An antibody Fv against a Dabb family protein from Sphingomonadaceae

The target is a Dabb family protein from Sphingomonadaceae; the sequence shown may be one domain of it. Dabb proteins take their name from the dimeric alpha/beta barrel fold. The binder is an antibody Fv, a paired heavy-chain and light-chain variable domain. Every structure and every binding effect described here was computed, not measured in a laboratory.

Target sequence: MFVHIFAFKWKDAATAAHVDAAVRAVVAFRGVVDGLSDVFIGSNVSDNAPEYTTTAAMMFASRQAYDAYVVHPAHVALLDWLVPLIDPIELDFEAVIQDA

Starting design, heavy-chain then light-chain: VH: QVQLVQSGAEVKKPGSSVKVSCKASGGSIKIGSISWVRQAPGQGLEWMGWIFPKADVTNYAQKFQGRVIITADESSNTAYMELNSLKSEDTAVYYCAKLVINVERRRRSGYFFTLKIWGQGTMVTVSS VL: DIVLTQTPLSLPVSLGDQASISCRSSQSLLDSNGNSYLHWYLQKPGQSPKLLIYKVSNRESGVPDRFSGSGSGTDFTLKISRVEAEDLGVYFCSQSDDDYRYTFGAGTKLELK

The predicted pose of the binder on its target:
Amino acid sequence: MFVHIFAFKWKDAATAAHVDAAVRAVVAFRGVVDGLSDVFIGSNVSDNAPEYTTTAAMMFASRQAYDAYVVHPAHVALLDWLVPLIDPIELDFEAVIQDA
Amino acid sequence: QVQLVQSGAEVKKPGSSVKVSCKASGGSIKIGSISWVRQAPGQGLEWMGWIFPKADVTNYAQKFQGRVIITADESSNTAYMELNSLKSEDTAVYYCAKLVINVERRRRSGYFFTLKIWGQGTMVTVSS
Amino acid sequence: DIVLTQTPLSLPVSLGDQASISCRSSQSLLDSNGNSYLHWYLQKPGQSPKLLIYKVSNRESGVPDRFSGSGSGTDFTLKISRVEAEDLGVYFCSQSDDDYRYTFGAGTKLELK
């Protein structure tokens, strides 16, 4: 299990419509990105980095599935318009799997 | 393969305006970004601004703020740069260039943009 | 604004020579992820600029391996190990920031002695 975590600071030019479009696009990856099992995206409620108002976690079956997502046309299409509006951070890791 | 073809050379009088077109083929103008860069005769390159058409966001160099308007029209697959209140020092070749996403699987950054695809340039001469 | 200073402005060479072009930035270009968005372009007479090197040292597709870029922080270098006739022209360094705004160096003309 490979986990891709990201969060955005939105630049001044970003509108509520841009935020909504980004959230919908990320949620829609579940239907089109192979090896993506779960997507969680929402508003940051933490006091410790409040400027990162949108935060997300994406669960991939493998590192290879994540690597394919990076170049996936749906991801690239999102980046083509999103990038000038955000200042992102990313935290990615191979999950430690525990026997329940 | 995306290609950018610009409108022809123009001769303008001081105080007038020019609108240069940049038509995309082999891809959509709305994908990514279009930048405009100019080069006065015998001089270096000067970035003027960009548009990200899908986000409908523009960004202009401070020197051109208030004089330049960059637009894109999806129906004609064409970007435009309009420069107002022309002066003789605006005599230059004007290039459109596509800011192309580069996606890397390396651990630092998965993507970045470069000015990779350039139009052929449009000579604008401002003379008395 | 970031200023890029290229040296030399003119570099006369013989074919087969090694050539070295310097680009110095008024501010460090190193970001928190260890990237520097410093690029090199070649412009031949009557042509549009062509991207040669991106992010300091990465060759664009189709660029011969005789071109190499290096540097960090404020000091960057483009080297050509063996100059060929098709390498003649004007070389520009450029930088891009977090808003994808660009600045360019003044250029270095690589020309025959």
């Amino acid at each position: 299990m490979f986990v891709h975590i990201f969060a955005f600071k939105w630049k001044d030019a970003a509108t509520a419509a841009h935020v909504d479009a980004a959230v919908r696009a990320v949620v829609a990856f579940r239907g089109v990105v192979d090896g993506l099992s779960d997507v969680f995206i929402g508003s940051n409620v933490s006091d410790n980095a409040p400027e990162y108002t949108t935060t997300a976690a994406m669960m991939f079956a493998s590192r290879q599935a994540y690597d394919a997502y990076v170049v996936h046309p749906a991801h690239v299409a999102l980046l083509d318009w999103l990038v000038p509006l955000i200042d992102p951070i990313e935290l990615d890791f191979e999950a430690v799997i525990q026997d329940a | 393969q995306v290609q950018l073809v610009q409108s022809g050379a123009e001769v303008k009088k001081p105080g007038s305006s020019v609108k240069v077109s940049c038509k995309a083929s082999g891809g959509s103008i709305k994908i990514g970004s279009i930048s405009w860069v100019r080069q006065a005769p015998g001089q270096g390159l000067e970035w003027m601004g960009w548009i990200f058409p899908k986000a409908d966001v523009t960004n202009y160099a401070q020197k051109f703020q208030g004089r330049v308007i960059i637009t894109a029209d999806e129906s004609s697959n064409t970007a435009y740069m309009e420069l107002n209140s022309l002066k003789s020092e605006d005599t230059a070749v004007y290039y459109c260039a596509k800011l192309v996403i580069n996606v890397e699987r390396r651990r630092r950054s998965g993507y970045f943009f470069t000015l990779k695809i350039w139009g052929q340039g449009t000579m604008v001469t401002v003379s008395s | 604004d970031i200023v890029l200073t290229q040296t030399p402005l003119s570099l006369p060479v013989s074919l087969g020579d090694q050539a070295s072009i310097s680009c110095r930035s008024s501010q460090s270009l190193l970001d928190s992820n260890g990237n520097s968005y410093l690029h090199w372009y070649l412009q031949k007479p009557g042509q549009s600029p062509k991207l040669l090197i991106y992010k300091v040292s990465n060759r664009e597709s189709g660029v011969p391996d005789r071109f190499s870029g290096s540097g960090s922080g404020t000091d960057f270098t483009l080297k050509i190990s063996r100059v060929e006739a098709e390498d003649l022209g004007v070389y520009f360094c450029s930088q891009s920031d977090d808003d994808y705004r660009y600045t360019f160096g003044a250029g270095t003309k690589l020309e025959l002695k």

Residues are numbered sequentially along each chain. The target site is largely helical. V70, V71, V76, L79, W81, V83, P84 and L85 give it a broad hydrophobic surface, edged by the polar or charged H18, R63, Y66, D67 and D80. The strand residues I86, D87, P88, E90 and D92 lie alongside, with K11 and A13 in a loop. In the starting design, heavy-chain CDR-H2 covered W81 and P84 with W50, F52, K54 and A55, and the A55 backbone hydrogen-bonded to H18. In CDR-H3, I101, V103, Y111 and F113 met the valines and L79. Light-chain CDR-L3 supplied a D99 salt bridge to K11, a D98 backbone hydrogen bond to K11, and Y100 against V83. Each mutant below was compared with the baseline, meaning the best design so far.

The first mutant combined heavy-chain K54S/A55P in CDR-H2 with light-chain Y100Q in CDR-L3, and was predicted to destabilize the complex. K54 had lain against W81, which S54 scarcely reached. P55 still met W81 and touched H18, but the backbone hydrogen bond to H18 was gone, as was that of light-chain D98 to K11. Q100 lost V83. Proline's backbone has less capacity for hydrogen bonding, which may have contributed. The baseline stayed as it was.

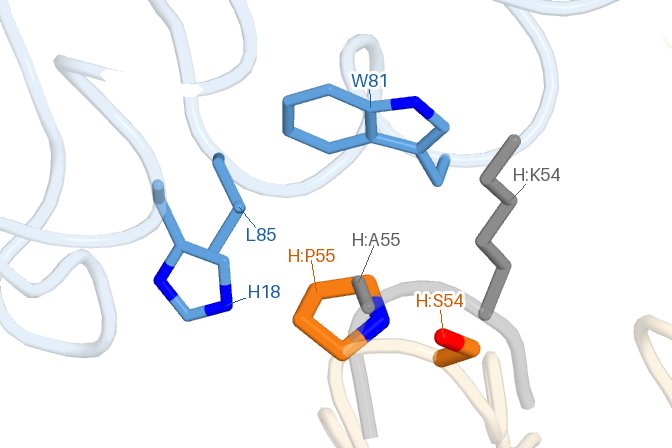
Heavy-chain K54S and A55P near target H18, W81 and L85, with old side chains gray, new ones orange and target residues blue. Throughout, dashed lines are the polar contacts of just the one model drawn; only those that persist from model to model count as bonds in the text.

Next came heavy-chain I31T/R107P, in CDR-H1 and CDR-H3. This mutant was predicted to stabilize the complex and became the baseline. Residue 31 made only slight contact with D80 before and after, and residue 107 had no steady contact either way. The visible gain was at neighboring heavy-chain R106, which formed a salt bridge with D67. That pairing of opposite charges may have helped, though the two swaps were not separated.

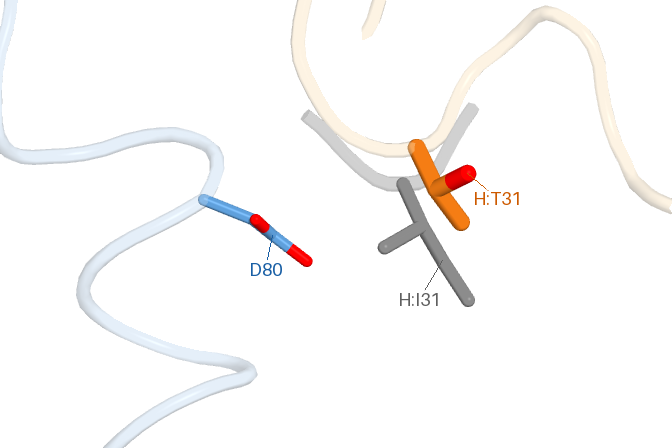
Heavy-chain I31T, shown with target D80.

Heavy-chain S109A, a single swap in CDR-H3, was predicted to leave the stability of the complex about the same, and was not carried forward. S109 had rested against V70; A109 did so too and also met Y66. Both side chains are small, which probably explains how little changed.

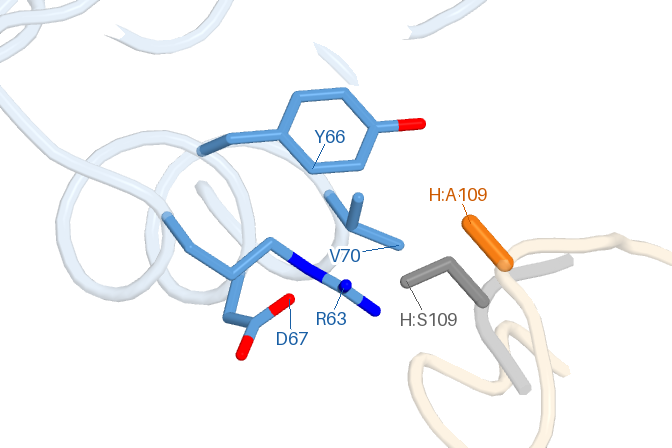
Heavy-chain S109A beside target R63, Y66, D67 and V70.

The pair I101D/Y111W, both in heavy-chain CDR-H3, was predicted to destabilize the complex strongly, so the baseline was kept. I101 had covered L79, while D101 held no steady contact. W111 kept L79 but lost V83. The whole binding pose shifted, costing the A55 hydrogen bond to H18 and V103's contacts with V70 and V71, although F52 gained V83. A likely factor is the charge of aspartate, poorly suited to a hydrophobic surface.

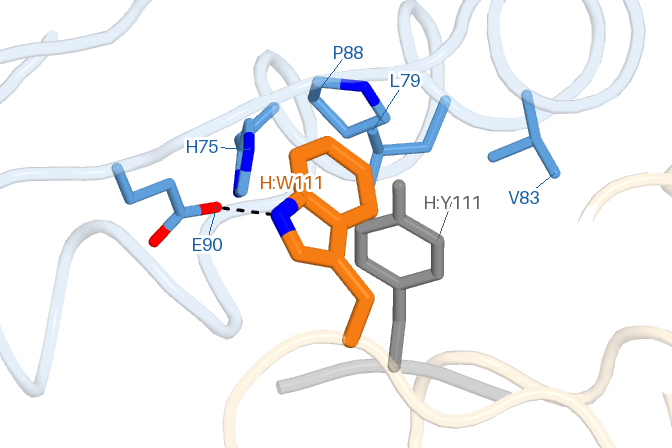
Heavy-chain Y111W with target H75, L79, V83, P88 and E90.

With heavy-chain G110E and light-chain Y100S, the stability of the complex was predicted to be about the same, and neither swap was kept. Residue 110 touched nothing steadily in either form. S100 gave up the contact with V83, and heavy-chain V103 lost V71, while F113 gained D80. The loss of the tyrosine ring may have been offset by that gain.

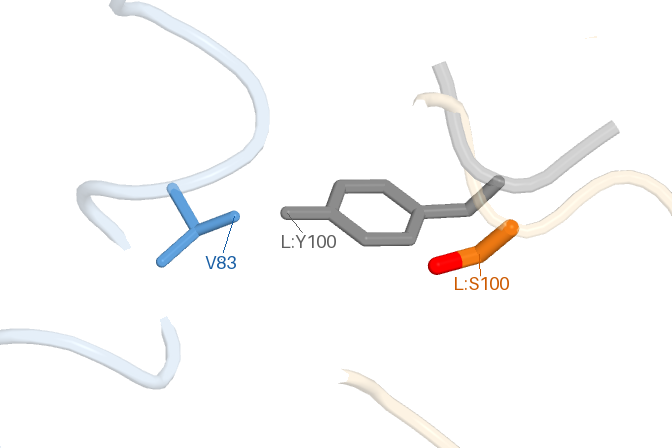
Light-chain Y100S, shown with target V83.

Heavy-chain I101L/R105A, combined with light-chain Y100Q, was predicted to stabilize the complex, and all three swaps entered the baseline. L101 reached V76 and D80 as well as L79. A105 exchanged V71 for V70 and stayed against D67. Q100 only grazed V83 and P84, and S109 gained a hydrogen bond to Y66. The broader hydrophobic cover from leucine probably helped, but the mutant does not isolate it.

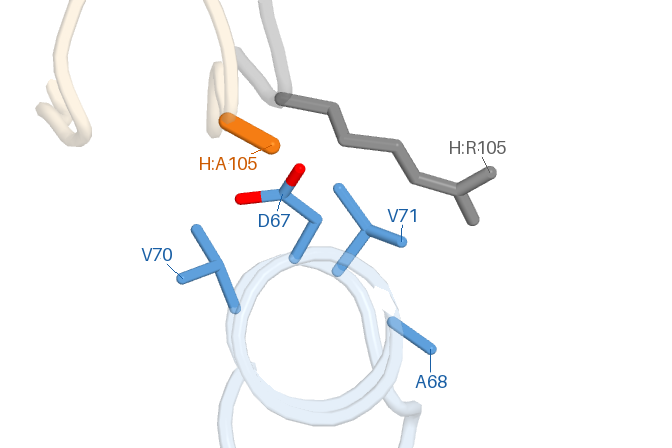
Heavy-chain R105A near target D67, A68, V70 and V71.

A mutant with heavy-chain G32Y/F52W/K54F, in CDR-H1 and CDR-H2, was predicted to destabilize the complex, and the baseline stood. G32 lost its backbone hydrogen bond to D80, though the W52 side chain bonded to the D80 backbone and kept P84. F54 still covered W81, and its backbone took up a hydrogen bond to H18. Meanwhile W50 lost P84, and A55 lost both W81 and H18. Three much larger side chains may have crowded their neighbors.

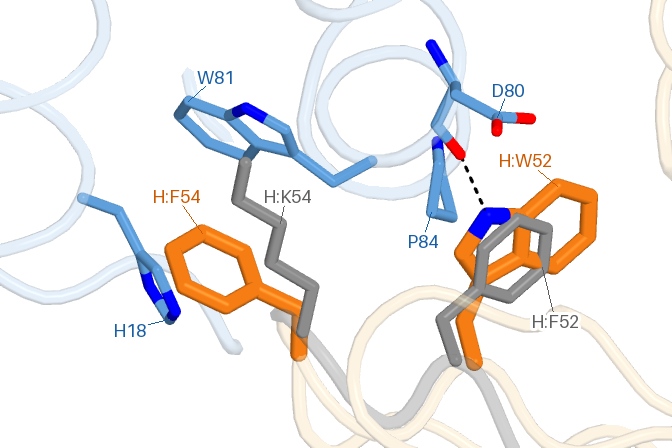
Heavy-chain F52W and K54F around target H18, D80, W81 and P84.

Heavy-chain V57L/P107R, in CDR-H2 and CDR-H3, was predicted to destabilize the complex strongly and was set aside. V57 had met L85; L57 met P84 instead. P107 had lightly touched R63, and R107 made no steady contact. Contacts from W50 to P84, A55 to W81 and S109 to Y66 also disappeared. Leucine's extra size may have disturbed CDR-H2, but the swap at 107 could equally share the blame.

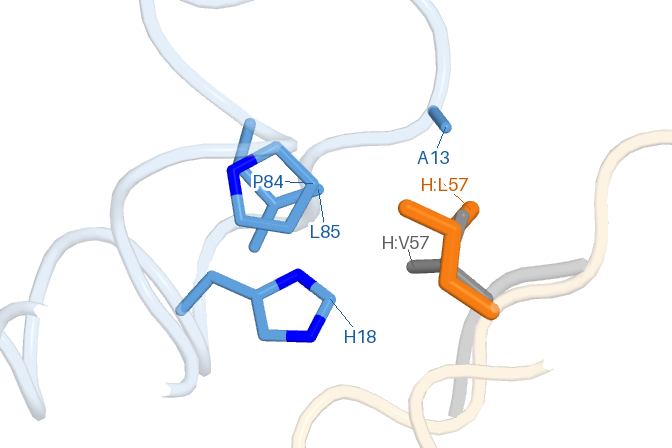
Heavy-chain V57L beside target A13, H18, P84 and L85.

Heavy-chain R106G/S109A with light-chain D98K was predicted to leave stability about the same, so the baseline was unchanged. R106 had paired with D67 while lying close to the like-charged R63; G106 lost the salt bridge but made a backbone hydrogen bond to R63. A109 lost the contacts with Y66 and V70. In the light chain, D98 had been near the like-charged D87, whereas K98 came near K11, again like charge. These gains and losses may roughly have cancelled.

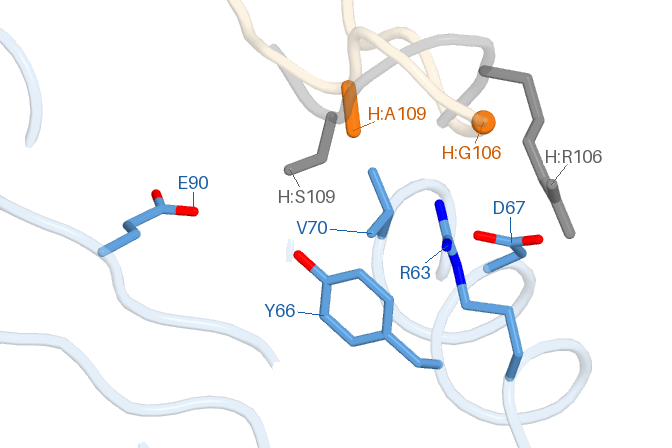
Heavy-chain R106G and S109A near target R63, Y66, D67, V70 and E90.

The heavy-chain combination F52L/R106A/Y111R was predicted to destabilize the complex and was not adopted. L52 kept P84 and added W81, and R111 kept L79 and V83 while forming a salt bridge with E90. Against that, A106 lost the D67 salt bridge, A105 lost D67 and V70, and S109 lost its hydrogen bond to Y66. The new charge pair apparently did not repay these losses.

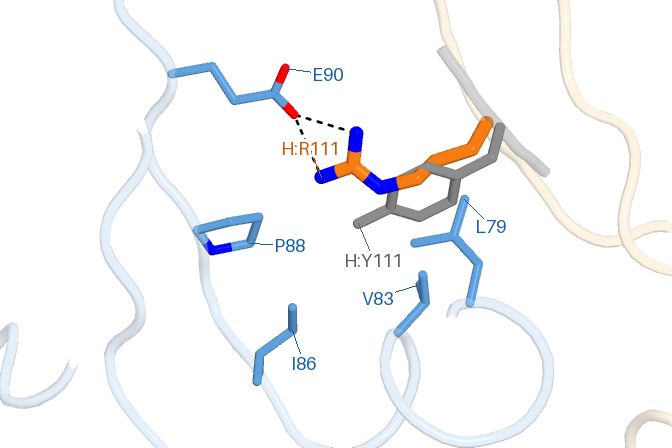
Heavy-chain Y111R with target L79, V83, I86, P88 and E90.

Heavy-chain K116L, alone at the end of CDR-H3, was predicted to destabilize the complex, leaving the baseline in place. Neither side chain steadily touched the target, yet S109 lost its contacts with Y66 and V70. The effect therefore looks indirect, and the contacts do not fully explain it.

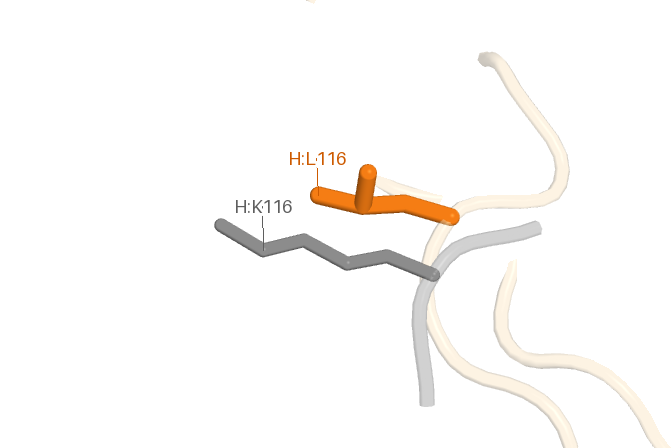
Heavy-chain K116L, with no target residue close enough to be drawn.

Heavy-chain K54R/V57L/R106G was predicted to destabilize the complex, and the baseline again stayed. R54 kept W81, but L57 made only weak contact with A13, P84 and L85. G106 exchanged the D67 salt bridge for a backbone hydrogen bond to R63. W50 lost P84, A55 lost W81 and S109 lost its hydrogen bond, while F113 gained D80. The larger leucine may again have fitted poorly, though three swaps came together.

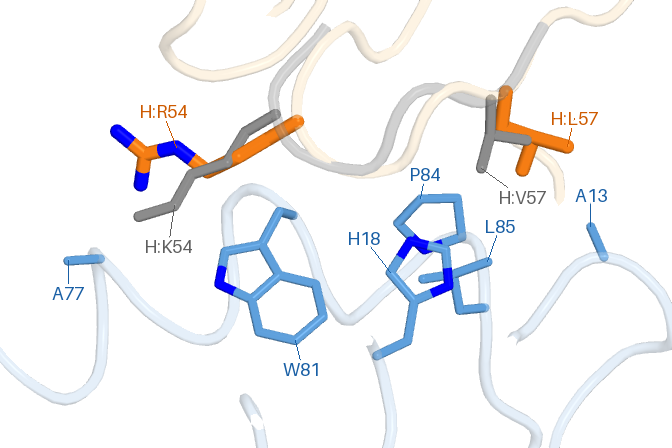
Heavy-chain K54R and V57L around target A13, H18, A77, W81, P84 and L85.

Heavy-chain L101S/R106V with light-chain D99S was predicted to destabilize the complex strongly, and none of it was retained. S101 hydrogen-bonded to D80 but gave up V76 and L79. V106 and light-chain S99 kept only faint contact with D67 and K11, ending both salt bridges. Losing hydrophobic cover and two charge pairs at once plausibly accounts for the size of the effect, without showing which mattered most.

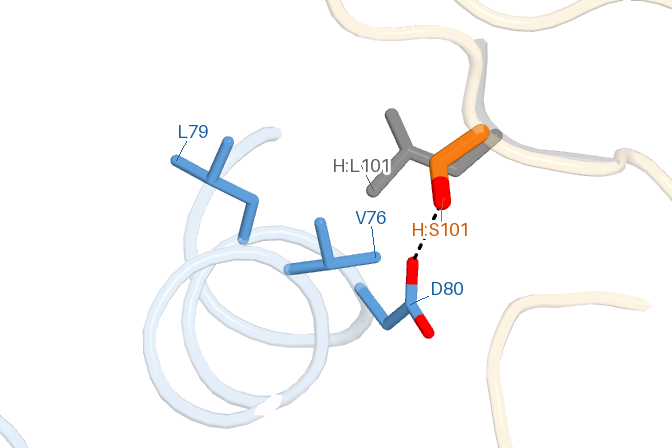
Heavy-chain L101S, shown with target V76, L79 and D80.

Light-chain E60D/S96I/D98K, in CDR-L2 and CDR-L3, was predicted to stabilize the complex and became the new baseline. Residues 60 and 96 had no steady target contact before or after. D98 had sat near the like-charged D87; K98 instead made a backbone hydrogen bond to K11. Relief from that repulsion may have contributed, though the other two swaps cannot be ruled out.

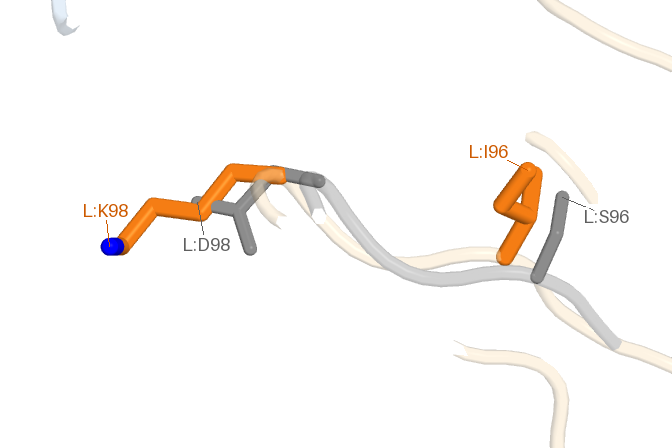
Light-chain S96I and D98K, with no target residue close enough to be drawn.

Heavy-chain S109A, tried again on this baseline, was predicted to leave stability about the same and was not carried forward. S109's hydrogen bond to Y66 was lost, but A109 still rested against Y66 and V70. That retained contact may be why the loss cost so little.

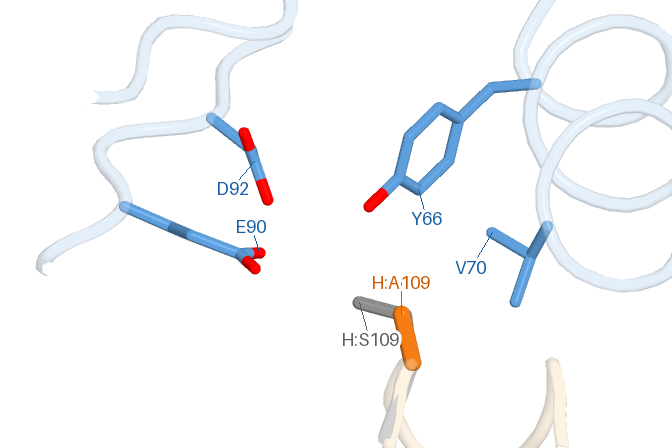
Heavy-chain S109A near target Y66, V70, E90 and D92.

Heavy-chain K54N/V103A, in CDR-H2 and CDR-H3, was predicted to destabilize the complex, so the baseline held. N54 remained against W81. A103 kept V70 and V71 but lost V76, which L101 picked up. Alanine's smaller hydrophobic surface is a reasonable suspect, although the swap at 54 was made alongside it.

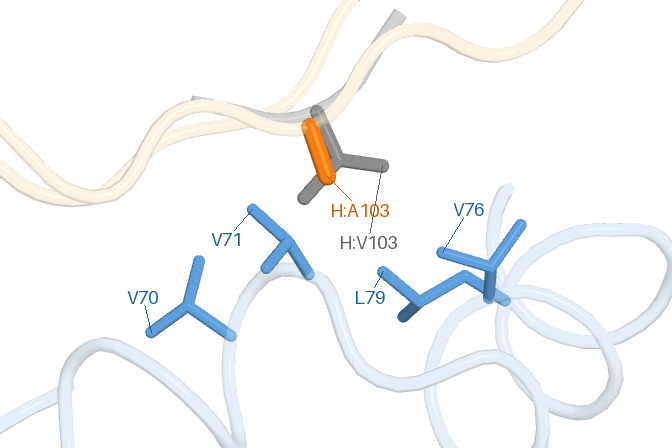
Heavy-chain V103A with target V70, V71, V76 and L79.

Heavy-chain S33G, a single swap in CDR-H1, was predicted to stabilize the complex and was carried forward. Neither residue steadily touched the target, and the only recorded change was V57's loss of contact with P84. The contacts do not explain the gain.

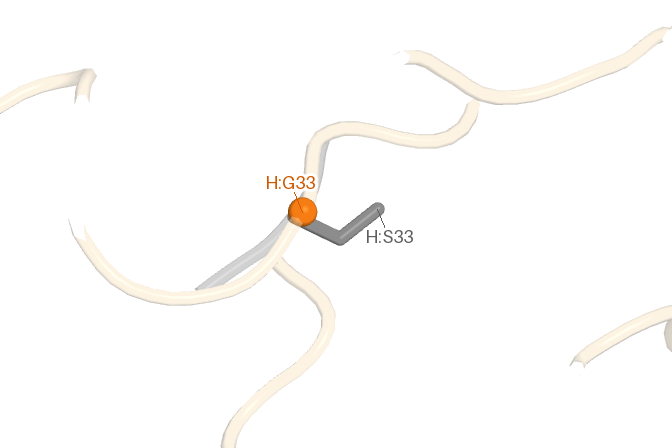
Heavy-chain S33G, with no target residue close enough to be drawn.

That last mutant was the best overall, and its complex was predicted to be far more stable than the starting one. It carries heavy-chain I31T/S33G/I101L/R105A/R107P and light-chain E60D/S96I/D98K/Y100Q.

Final design, heavy-chain then light-chain: VH: QVQLVQSGAEVKKPGSSVKVSCKASGGSIKTGGISWVRQAPGQGLEWMGWIFPKADVTNYAQKFQGRVIITADESSNTAYMELNSLKSEDTAVYYCAKLVLNVEARPRSGYFFTLKIWGQGTMVTVSS VL: DIVLTQTPLSLPVSLGDQASISCRSSQSLLDSNGNSYLHWYLQKPGQSPKLLIYKVSNRDSGVPDRFSGSGSGTDFTLKISRVEAEDLGVYFCSQIDKDQRYTFGAGTKLELK

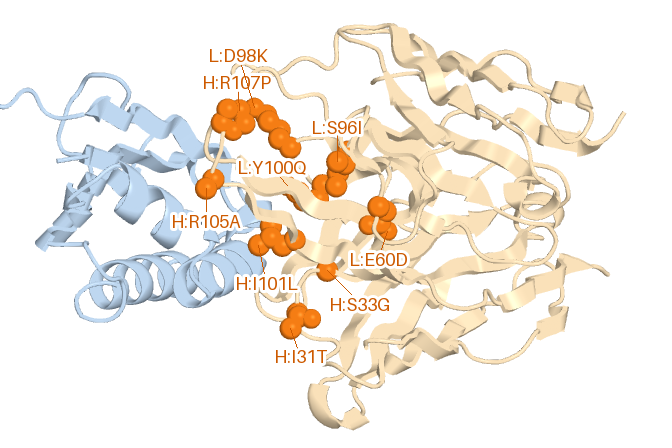
The whole final complex, target pale blue and binder pale orange, with side chains that differ from the start as orange spheres.

What the predictions favor for this target is a hydrophobic core with charges placed at its edge. Heavy-chain position 101 wants a hydrophobic side chain facing L79: isoleucine and leucine served, while the mutants with aspartate or serine there fared very badly. V103 and Y111 cover the neighboring valines and L79, and the mutants that altered them did worse, always with other swaps present. In CDR-H2, F52, K54, A55 and V57 are best left alone. No replacement tried at these positions appeared in an improved mutant, and adding bulk at 57 failed twice, though never in isolation.

At the edges, heavy-chain R106 can pair with D67, and light-chain D99 with K11. The D99 pair was lost only in a strongly destabilized mutant, but the R106 pair was once given up without net cost. Light-chain position 98 tolerates lysine, and may gain by not placing a negative charge near D87. Heavy-chain 109 accepts serine or alanine, and light-chain 100 does not seem to need its tyrosine. Positions without target contact still deserve care: alone, K116L was predicted to harm the complex and S33G to help it. The main things to avoid are charged or small polar residues against L79, and extra bulk in CDR-H2.